Variants of a minibinder against ribosome-binding factor A

The target is bacterial ribosome-binding factor A: MPRRRSRSSGRGAATGAARGYPRAARVNELCREILAEEVERIDDERLDLVTVTHVRVDPDLRHALVCFGRLGREEEVAAEALAEHRIRLQAAIGRQARLKRTPELRFEVDEVLAHAERIESLLRQAPPVERPPPTPDG

The starting binder is: PEGLVRIVREAKKHLRYLQSLERRIERILKKVQSGQIRRELEDYLPKLKVFIAVRPEQIRFYERRIRRLRREEAAQ

Predicted starting complex, target first:
């Protein structure tokens, strides 16, 4: 009975009368989808398992921040690979997003993964989860 | 396909870690009475949940790619 939910749907029931999404958020999500698909097309092992998690396009369209996550190590290797393919990635946005200007991309690691270690520290400061159930002596 | 298989294995292991972290955060939120730690966990948890929801679709994409490559290999 689990139900999958995706927020990538653009077919909200709230049409016309109530706007569910800011215009800037739509541009950001469109760019995220374009970049995610283009990254998958790049034949570069350093980009395996890279996930574009968020894109923030500047209002003047000159720059866009692309946040990505990569499981495992070497996020800097993935960042270098993304930068090496920047022109290709920018061209994909230029063709598909129909913006008045193609933004220059910058790539940064999504901090959700980096924050996990800080969250672990906070959990150790909170009251501990009780010890495992009292086990009888084996 | 061995490189991709290893990447999928690592991705699944990391997803399990994040899901375990999610459960531990939820348990602590039931026990922590109030305060700054509770607020920080409540701010973090929704972001963690979004990340957890996205990762399985990416893993399935790589699994399909592995199957395709193995079929092509067997056809040669």
């Amino acid at each position: 009975m689990p139900r999958r939910r995706s927020r990538s749907s653009g077919r909200g029931a709230a049409t016309g009368a109530a706007r569910g999404y800011p215009r800037a958020a739509r541009v950001n999500e469109l760019c995220r989808e374009i970049l995610a698909e283009e990254v998958e097309r790049i034949d570069d092992e350093r980009l395996d398992l890279v996930t574009v998690t968020h894109v923030r396009v500047d209002p003047d369209l000159r720059h866009a921040l692309v946040c990505f996550g990569r499981l495992g190590r070497e996020e800097e290797v993935a960042a270098e690979a993304l930068a090496e393919h920047r022109i290709r990635l920018q061209a994909a946005i230029g063709r598909q997003a129909r913006l008045k200007r193609t933004p220059e991309l910058r790539f940064e690691v999504d901090e959700v993964l980096a924050h996990a270690e800080r969250i672990e520290s906070l959990l150790r400061q909170a009251p501990p989860v009780e010890r495992p159930p009292p086990t009888p002596d084996g | 396909p061995e490189g991709l298989v290893r990447i999928v294995r690592e991705a699944k292991k990391h997803l399990r870690y994040l899901q375990s972290l999610e459960r531990r955060i939820e348990r602590i939120l039931k026990k922590v009475q109030s305060g700054q730690i509770r607020r920080e966990l409540e701010d973090y948890l929704p972001k963690l949940k979004v990340f957890i929801a996205v990762r399985p679709e990416q893993i399935r994409f790589y699994e399909r790619r592995i199957r395709r490559l193995r079929r092509e290999e067997a056809a040669q």

Every structure and outcome here is a model's prediction, and none has been measured.

The first mutant, Y44→I in the binder's second helix, reduces predicted binding. Y44 lies against target V112, H115 and I119 and hydrogen-bonds to the backbone of V112. With isoleucine, the model cannot place the binder reliably, plausibly because this side chain has neither the ring's reach nor its hydroxyl. The starting design remains the baseline, the best design so far.

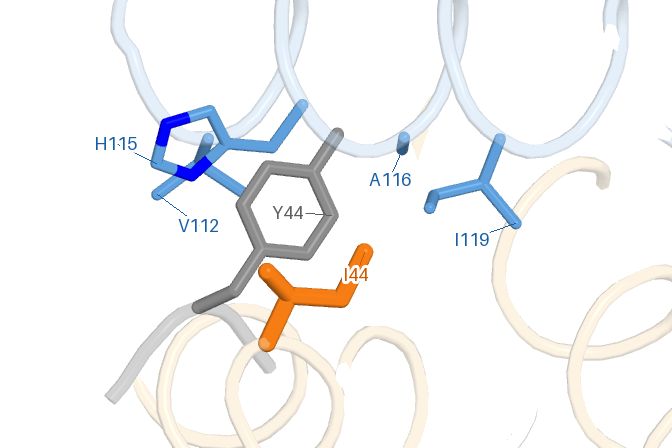
Y44→I, with the old side chain in gray, the new one in orange, and target V112, H115, A116 and I119 in blue. Throughout, dashed lines are the polar contacts of just the one model drawn; the text goes by what most predictions agree on, which may be fewer bonds.

Y44→V is also expected to reduce affinity, and it leaves the binder's position uncertain. Valine is shorter still and likewise cannot make tyrosine's hydrogen bond. Hydrophobicity alone seems insufficient here, though these mutants do not separate the value of the ring from that of the hydroxyl.

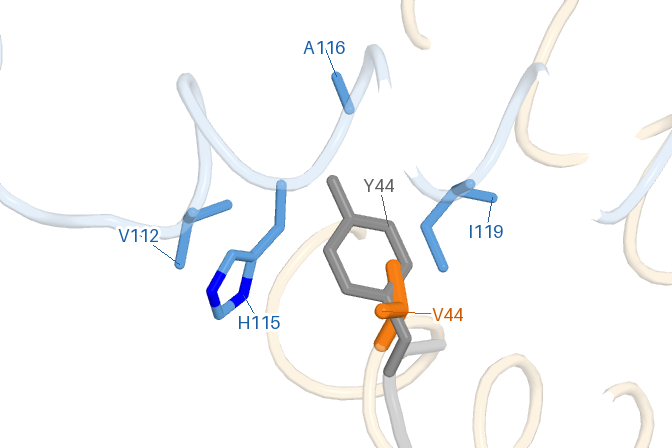
Y44→V, overlaid on the baseline pose, with target V112, H115, A116 and I119.

With Y62→L, further along the second helix, computed binding goes down. The tyrosine rests on target loop residues D48 and L49 and hydrogen-bonds to the L49 backbone. The mutant yields no dependable complex to inspect, but leucine has no polar group to replace that bond, which may be the cost.

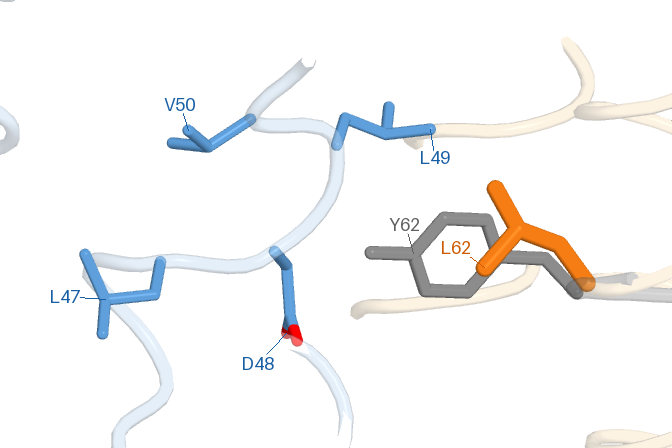
Y62→L, overlaid on the baseline pose, with target L47, D48, L49 and V50.

L21→Y, in the first helix, is predicted to destabilize the complex. L21 only grazes target A116, I119, E120 and L123, and with tyrosine the model finds no convincing arrangement. Light contact need not mean spare room: the larger ring may crowd the target helix.

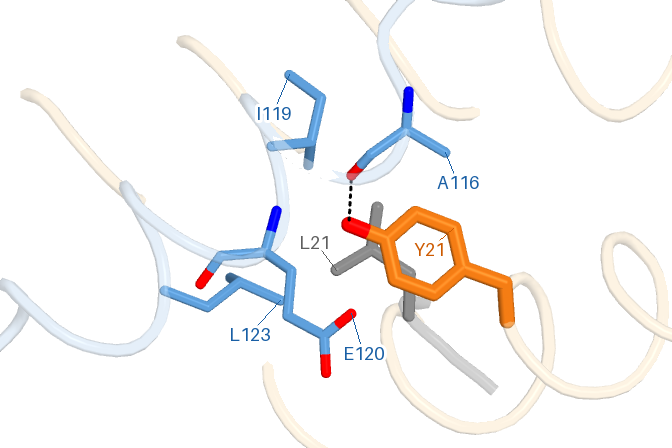
L21→Y beside target A116, I119, E120 and L123.

One turn along, I25→K makes the design less likely to bind, by the model. I25 sits against target I119 and L123, both hydrophobic. The mutant's placement is unresolved, probably because burying lysine there would strip water from its charge with nothing to compensate.

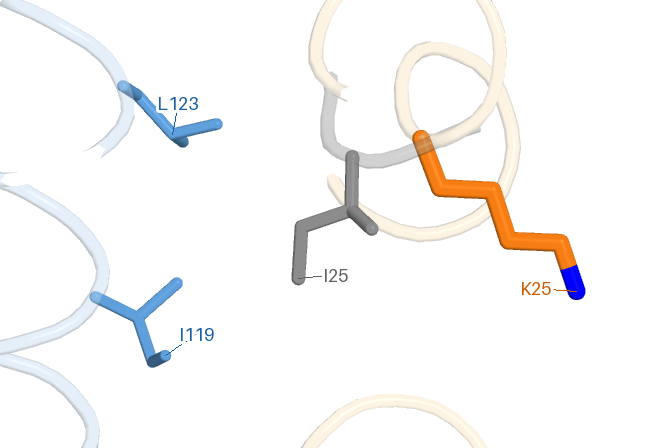
I25→K, overlaid on the baseline pose, with target I119 and L123.

R55→L, in the second helix, greatly improves predicted binding. Arginine only skims target L49, T51 and L71, whereas leucine settles against T51 and L71. A compact nonpolar side chain appears to suit this uncharged patch far better. Elsewhere, binder F51 gains contact with target L71, and binder K47 and E57 form salt bridges with target E111 and R32, respectively. Binder A11 and H14 ease off target L49 and L113. This mutant becomes the baseline.

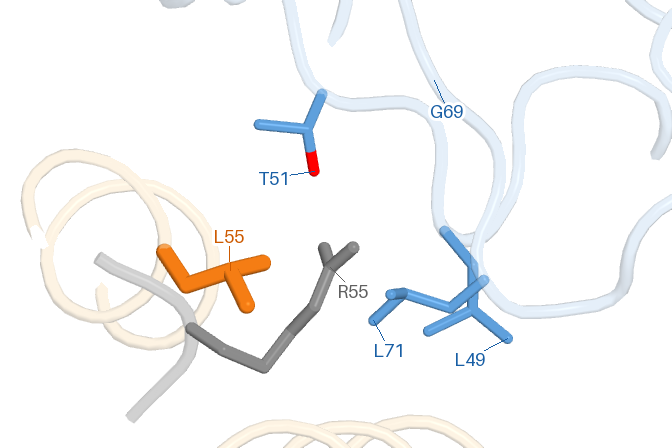
R55→L among target L49, T51, G69 and L71.

Computed binding falls sharply with Y17→N in the first helix. Y17 hydrogen-bonds to target E120, and the mutant has no trustworthy bound structure. Asparagine can donate hydrogen bonds too, but it is probably too short to reach the same partner and covers less surface.

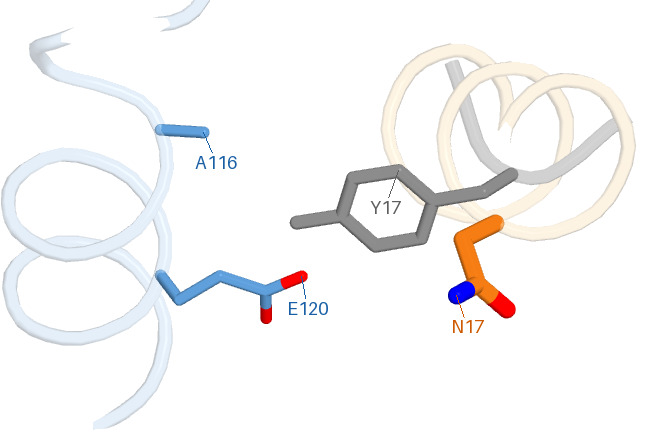
Y17→N with target A116 and E120.

V32→T, in the loop between the binder's helices, leaves predicted binding essentially unchanged. Valine brushes target P127, while threonine has no persistent partner. The salt bridge from binder K47 to target E111 also disappears, suggesting that it contributes little. The baseline keeps valine.

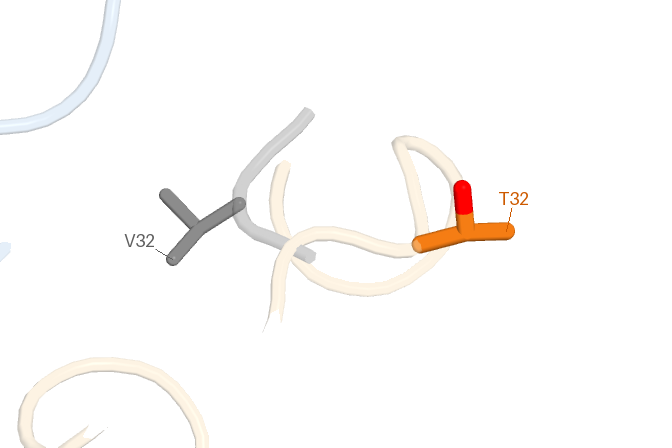
V32→T, with the baseline binder overlaid on the mutant's pose and no target residue near enough to draw.

E40→K, in the binder's second helix, is expected to reduce affinity greatly. Binder E40 forms a salt bridge with target R118 and leans on L122. With lysine, the model settles on no clear binding mode. Reversing the charge likely turns attraction to R118 into repulsion.

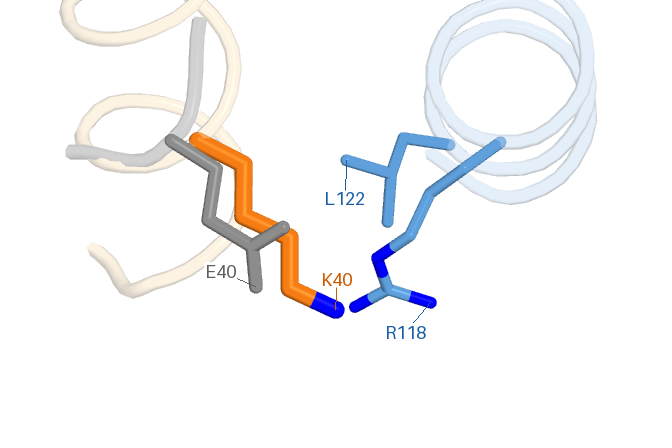
Binder E40→K, overlaid on the baseline pose, with target R118 and L122.

E57→F, on the same helix, strongly destabilizes the predicted complex. The glutamate pairs with target R32, whereas phenylalanine finds no lasting contact. Binder F51 also loses target G69, and binder Q58 loses its hydrogen bond to the target V50 backbone. Exchanging the charge for a bulky ring seems to disturb the neighboring interface as well.

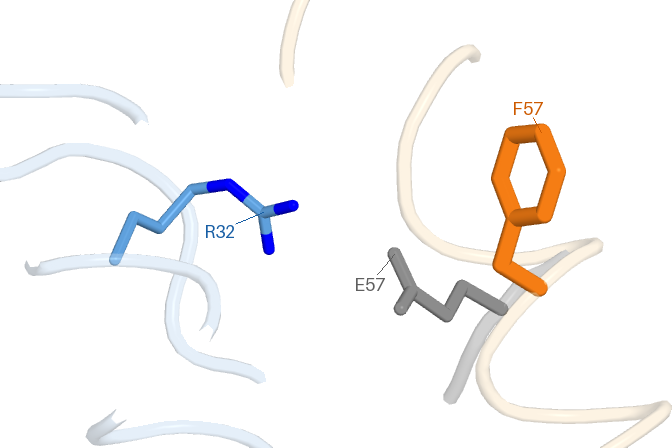
E57→F with target R32.

A11→I, in the first helix, is expected to enhance affinity. Alanine's methyl group scarcely reaches target L49 and L71, while isoleucine packs against L71. The added hydrophobic bulk probably fills a gap beside this target loop. The mutation joins R55→L in the baseline.

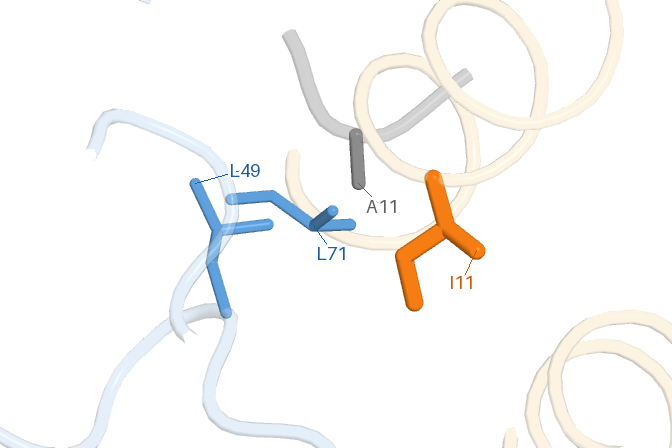
A11→I beside target L49 and L71.

Predicted binding is reduced by L48→F in the second helix. Leucine makes only glancing contact with target V112, and phenylalanine presses against it. Binder R24 and V54 gain contact with target L123 and T51, while binder F51 loses target D110. These contacts do not clearly explain the decline, and they show that added packing is no guarantee of improvement.

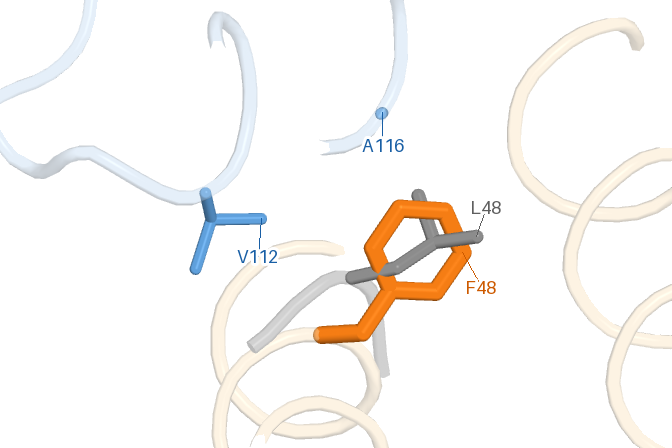
L48→F with target V112 and A116.

With I37→V, early in the second helix, computed binding holds about level. Isoleucine lightly touches target L122, Q125 and A126, while valine rests on L122. Binder I11 and V54 gain packing on target L49 and T51, and binder Q58 hydrogen-bonds to target E40, without a net benefit. Either branched side chain seems adequate, and I37 stays.

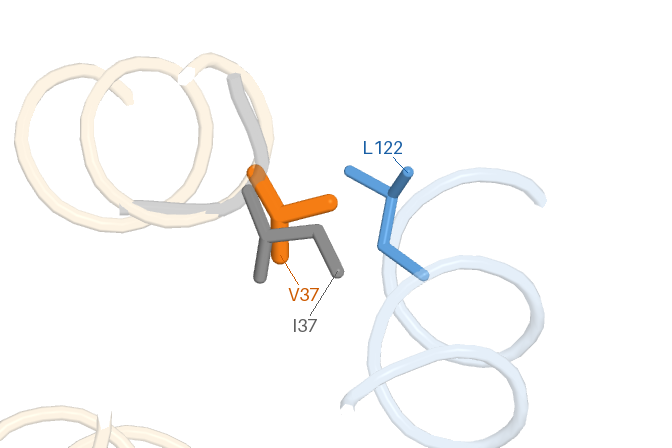
I37→V with target L122, the baseline binder overlaid on the mutant's pose.

L41→R, one turn on, makes the design far less likely to bind, by the model. Leucine packs against target I119 and L123, but arginine keeps no regular contact. Binder I25 also loses target L123, and binder E40 gives up target R118 and L122 for a hydrogen bond to H115. New packing of binder L21 on target A116 and E120 does not compensate. A long, charged side chain apparently unsettles this whole hydrophobic patch.

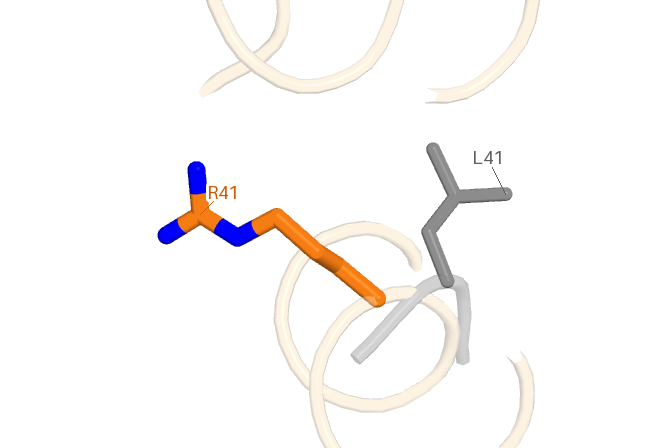
L41→R, with the baseline binder overlaid on the mutant's pose and no target residue within drawing range.

H14→T, in the first helix, has little effect on predicted binding. Both side chains lie against target L71, and binder Y17 gains contact with target A116. The histidine ring seems unnecessary for this packing, but with no gain the mutation is not carried forward.

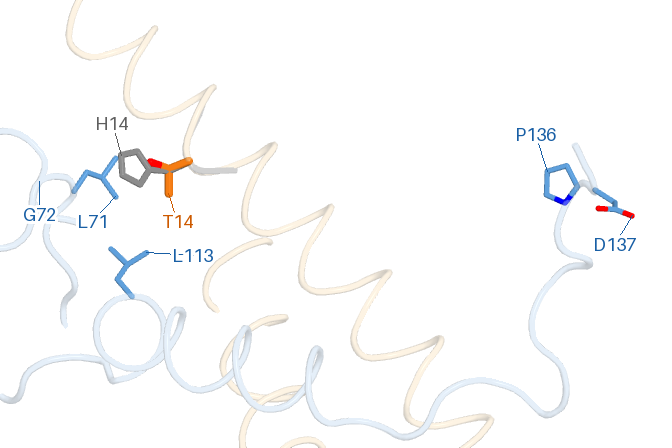
H14→T with target L71, G72, L113, P136 and D137.

L41→I leaves expected affinity about the same. Leucine's packing on target I119 and L123 dwindles to a light touch on L123. Meanwhile binder L21 and I37 gain contact with target E120 and L122, and binder Q58 hydrogen-bonds to target E40. Since looser packing is tolerated here, arginine's penalty probably owes more to its charge or length than to lost contact alone. The baseline retains leucine.

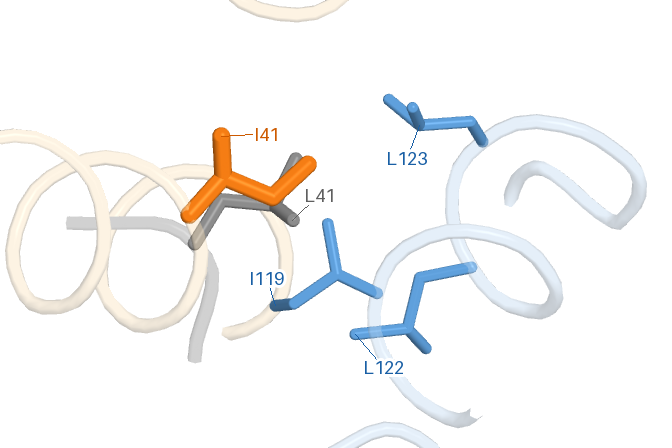
L41→I beside target I119, L122 and L123.

Predicted binding is effectively unchanged by R27→E in the first helix. Neither side chain engages the target consistently, which likely explains why a charge reversal is harmless here yet costly at binder position 40. R27 is kept.

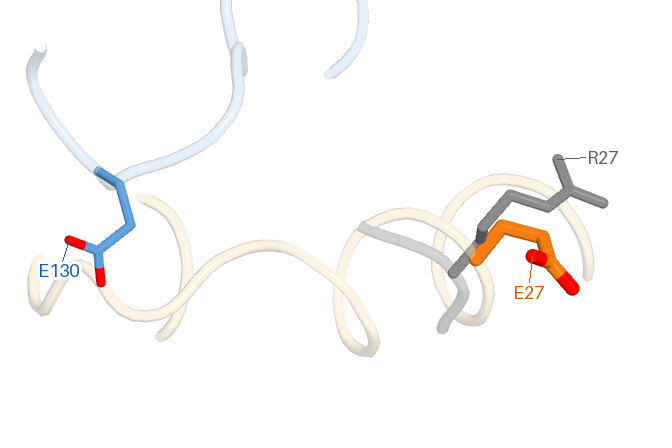
R27→E with target E130.

With F61→R, in the second helix, computed binding goes up. Phenylalanine lies on target E37 and E40, both acidic. Arginine preserves the packing on E37 and forms a salt bridge with target E40, which also gains a hydrogen bond from binder Q58. Its long stem can cover surface while its charged tip complements the acids, a likely advantage over the ring. The mutation enters the baseline.

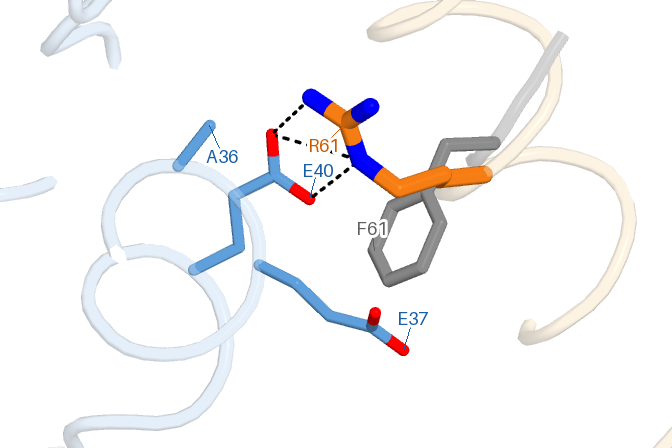
F61→R with target A36, E37 and E40.

Binder E40→L is about as likely to bind as the baseline, by the model. Leucine maintains contact with target L122 but gives up the salt bridge to R118. That bridge therefore looks replaceable, and lysine's earlier penalty more likely reflects the positive charge it introduces. The baseline keeps glutamate.

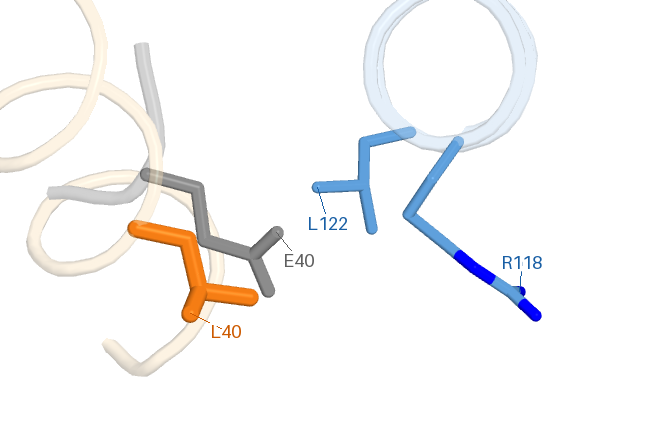
Binder E40→L with target R118 and L122.

The best design overall carries A11→I, R55→L and F61→R. Its interface is modelled with confidence, and its predicted binding is greatly improved over the start.

Its sequence is: PEGLVRIVREIKKHLRYLQSLERRIERILKKVQSGQIRRELEDYLPKLKVFIAVLPEQIRRYERRIRRLRREEAAQ

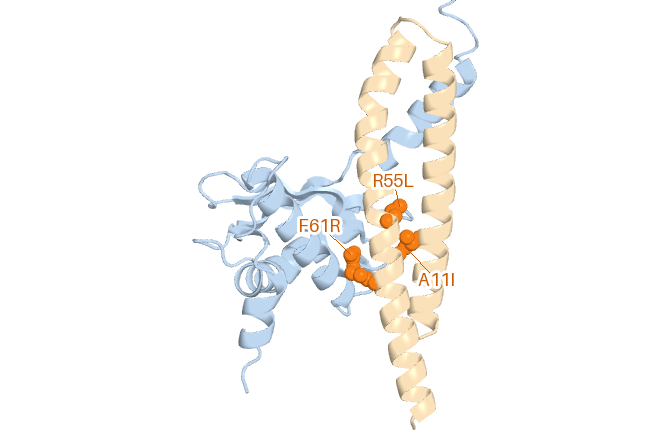
The whole final complex, with the target in pale blue, the binder in pale orange, and the side chains changed by A11→I, R55→L and F61→R as orange spheres.

The predictions favor a binder that matches the target's chemistry patch by patch. Along the target helix from V112 to L123, they favor aliphatic side chains at binder positions 25 and 41, with tyrosines at 17 and 44 to hydrogen-bond to target E120 and the V112 backbone. Around target T51 and L71, they favor nonpolar bulk: leucine at binder position 55 gives the largest computed gain, and isoleucine at 11 adds to it. Binder F51 and Q58 also engage this region, though neither is varied here.

The charged target helix spanning R32 to E40 appears to prefer opposite charges, with arginine at binder position 61 and glutamate at 57, although the latter's salt bridge is not evident in the final model. Tyrosine is preferred over leucine at binder position 62.

On the binder, the predictions argue against positive charge at 25, 40, 41 and 55, aromatic rings at 21, 48 and 57, and smaller replacements for the interface tyrosines. Positions 14, 27, 32 and 37 tolerate the mutations tried, with no predicted gain.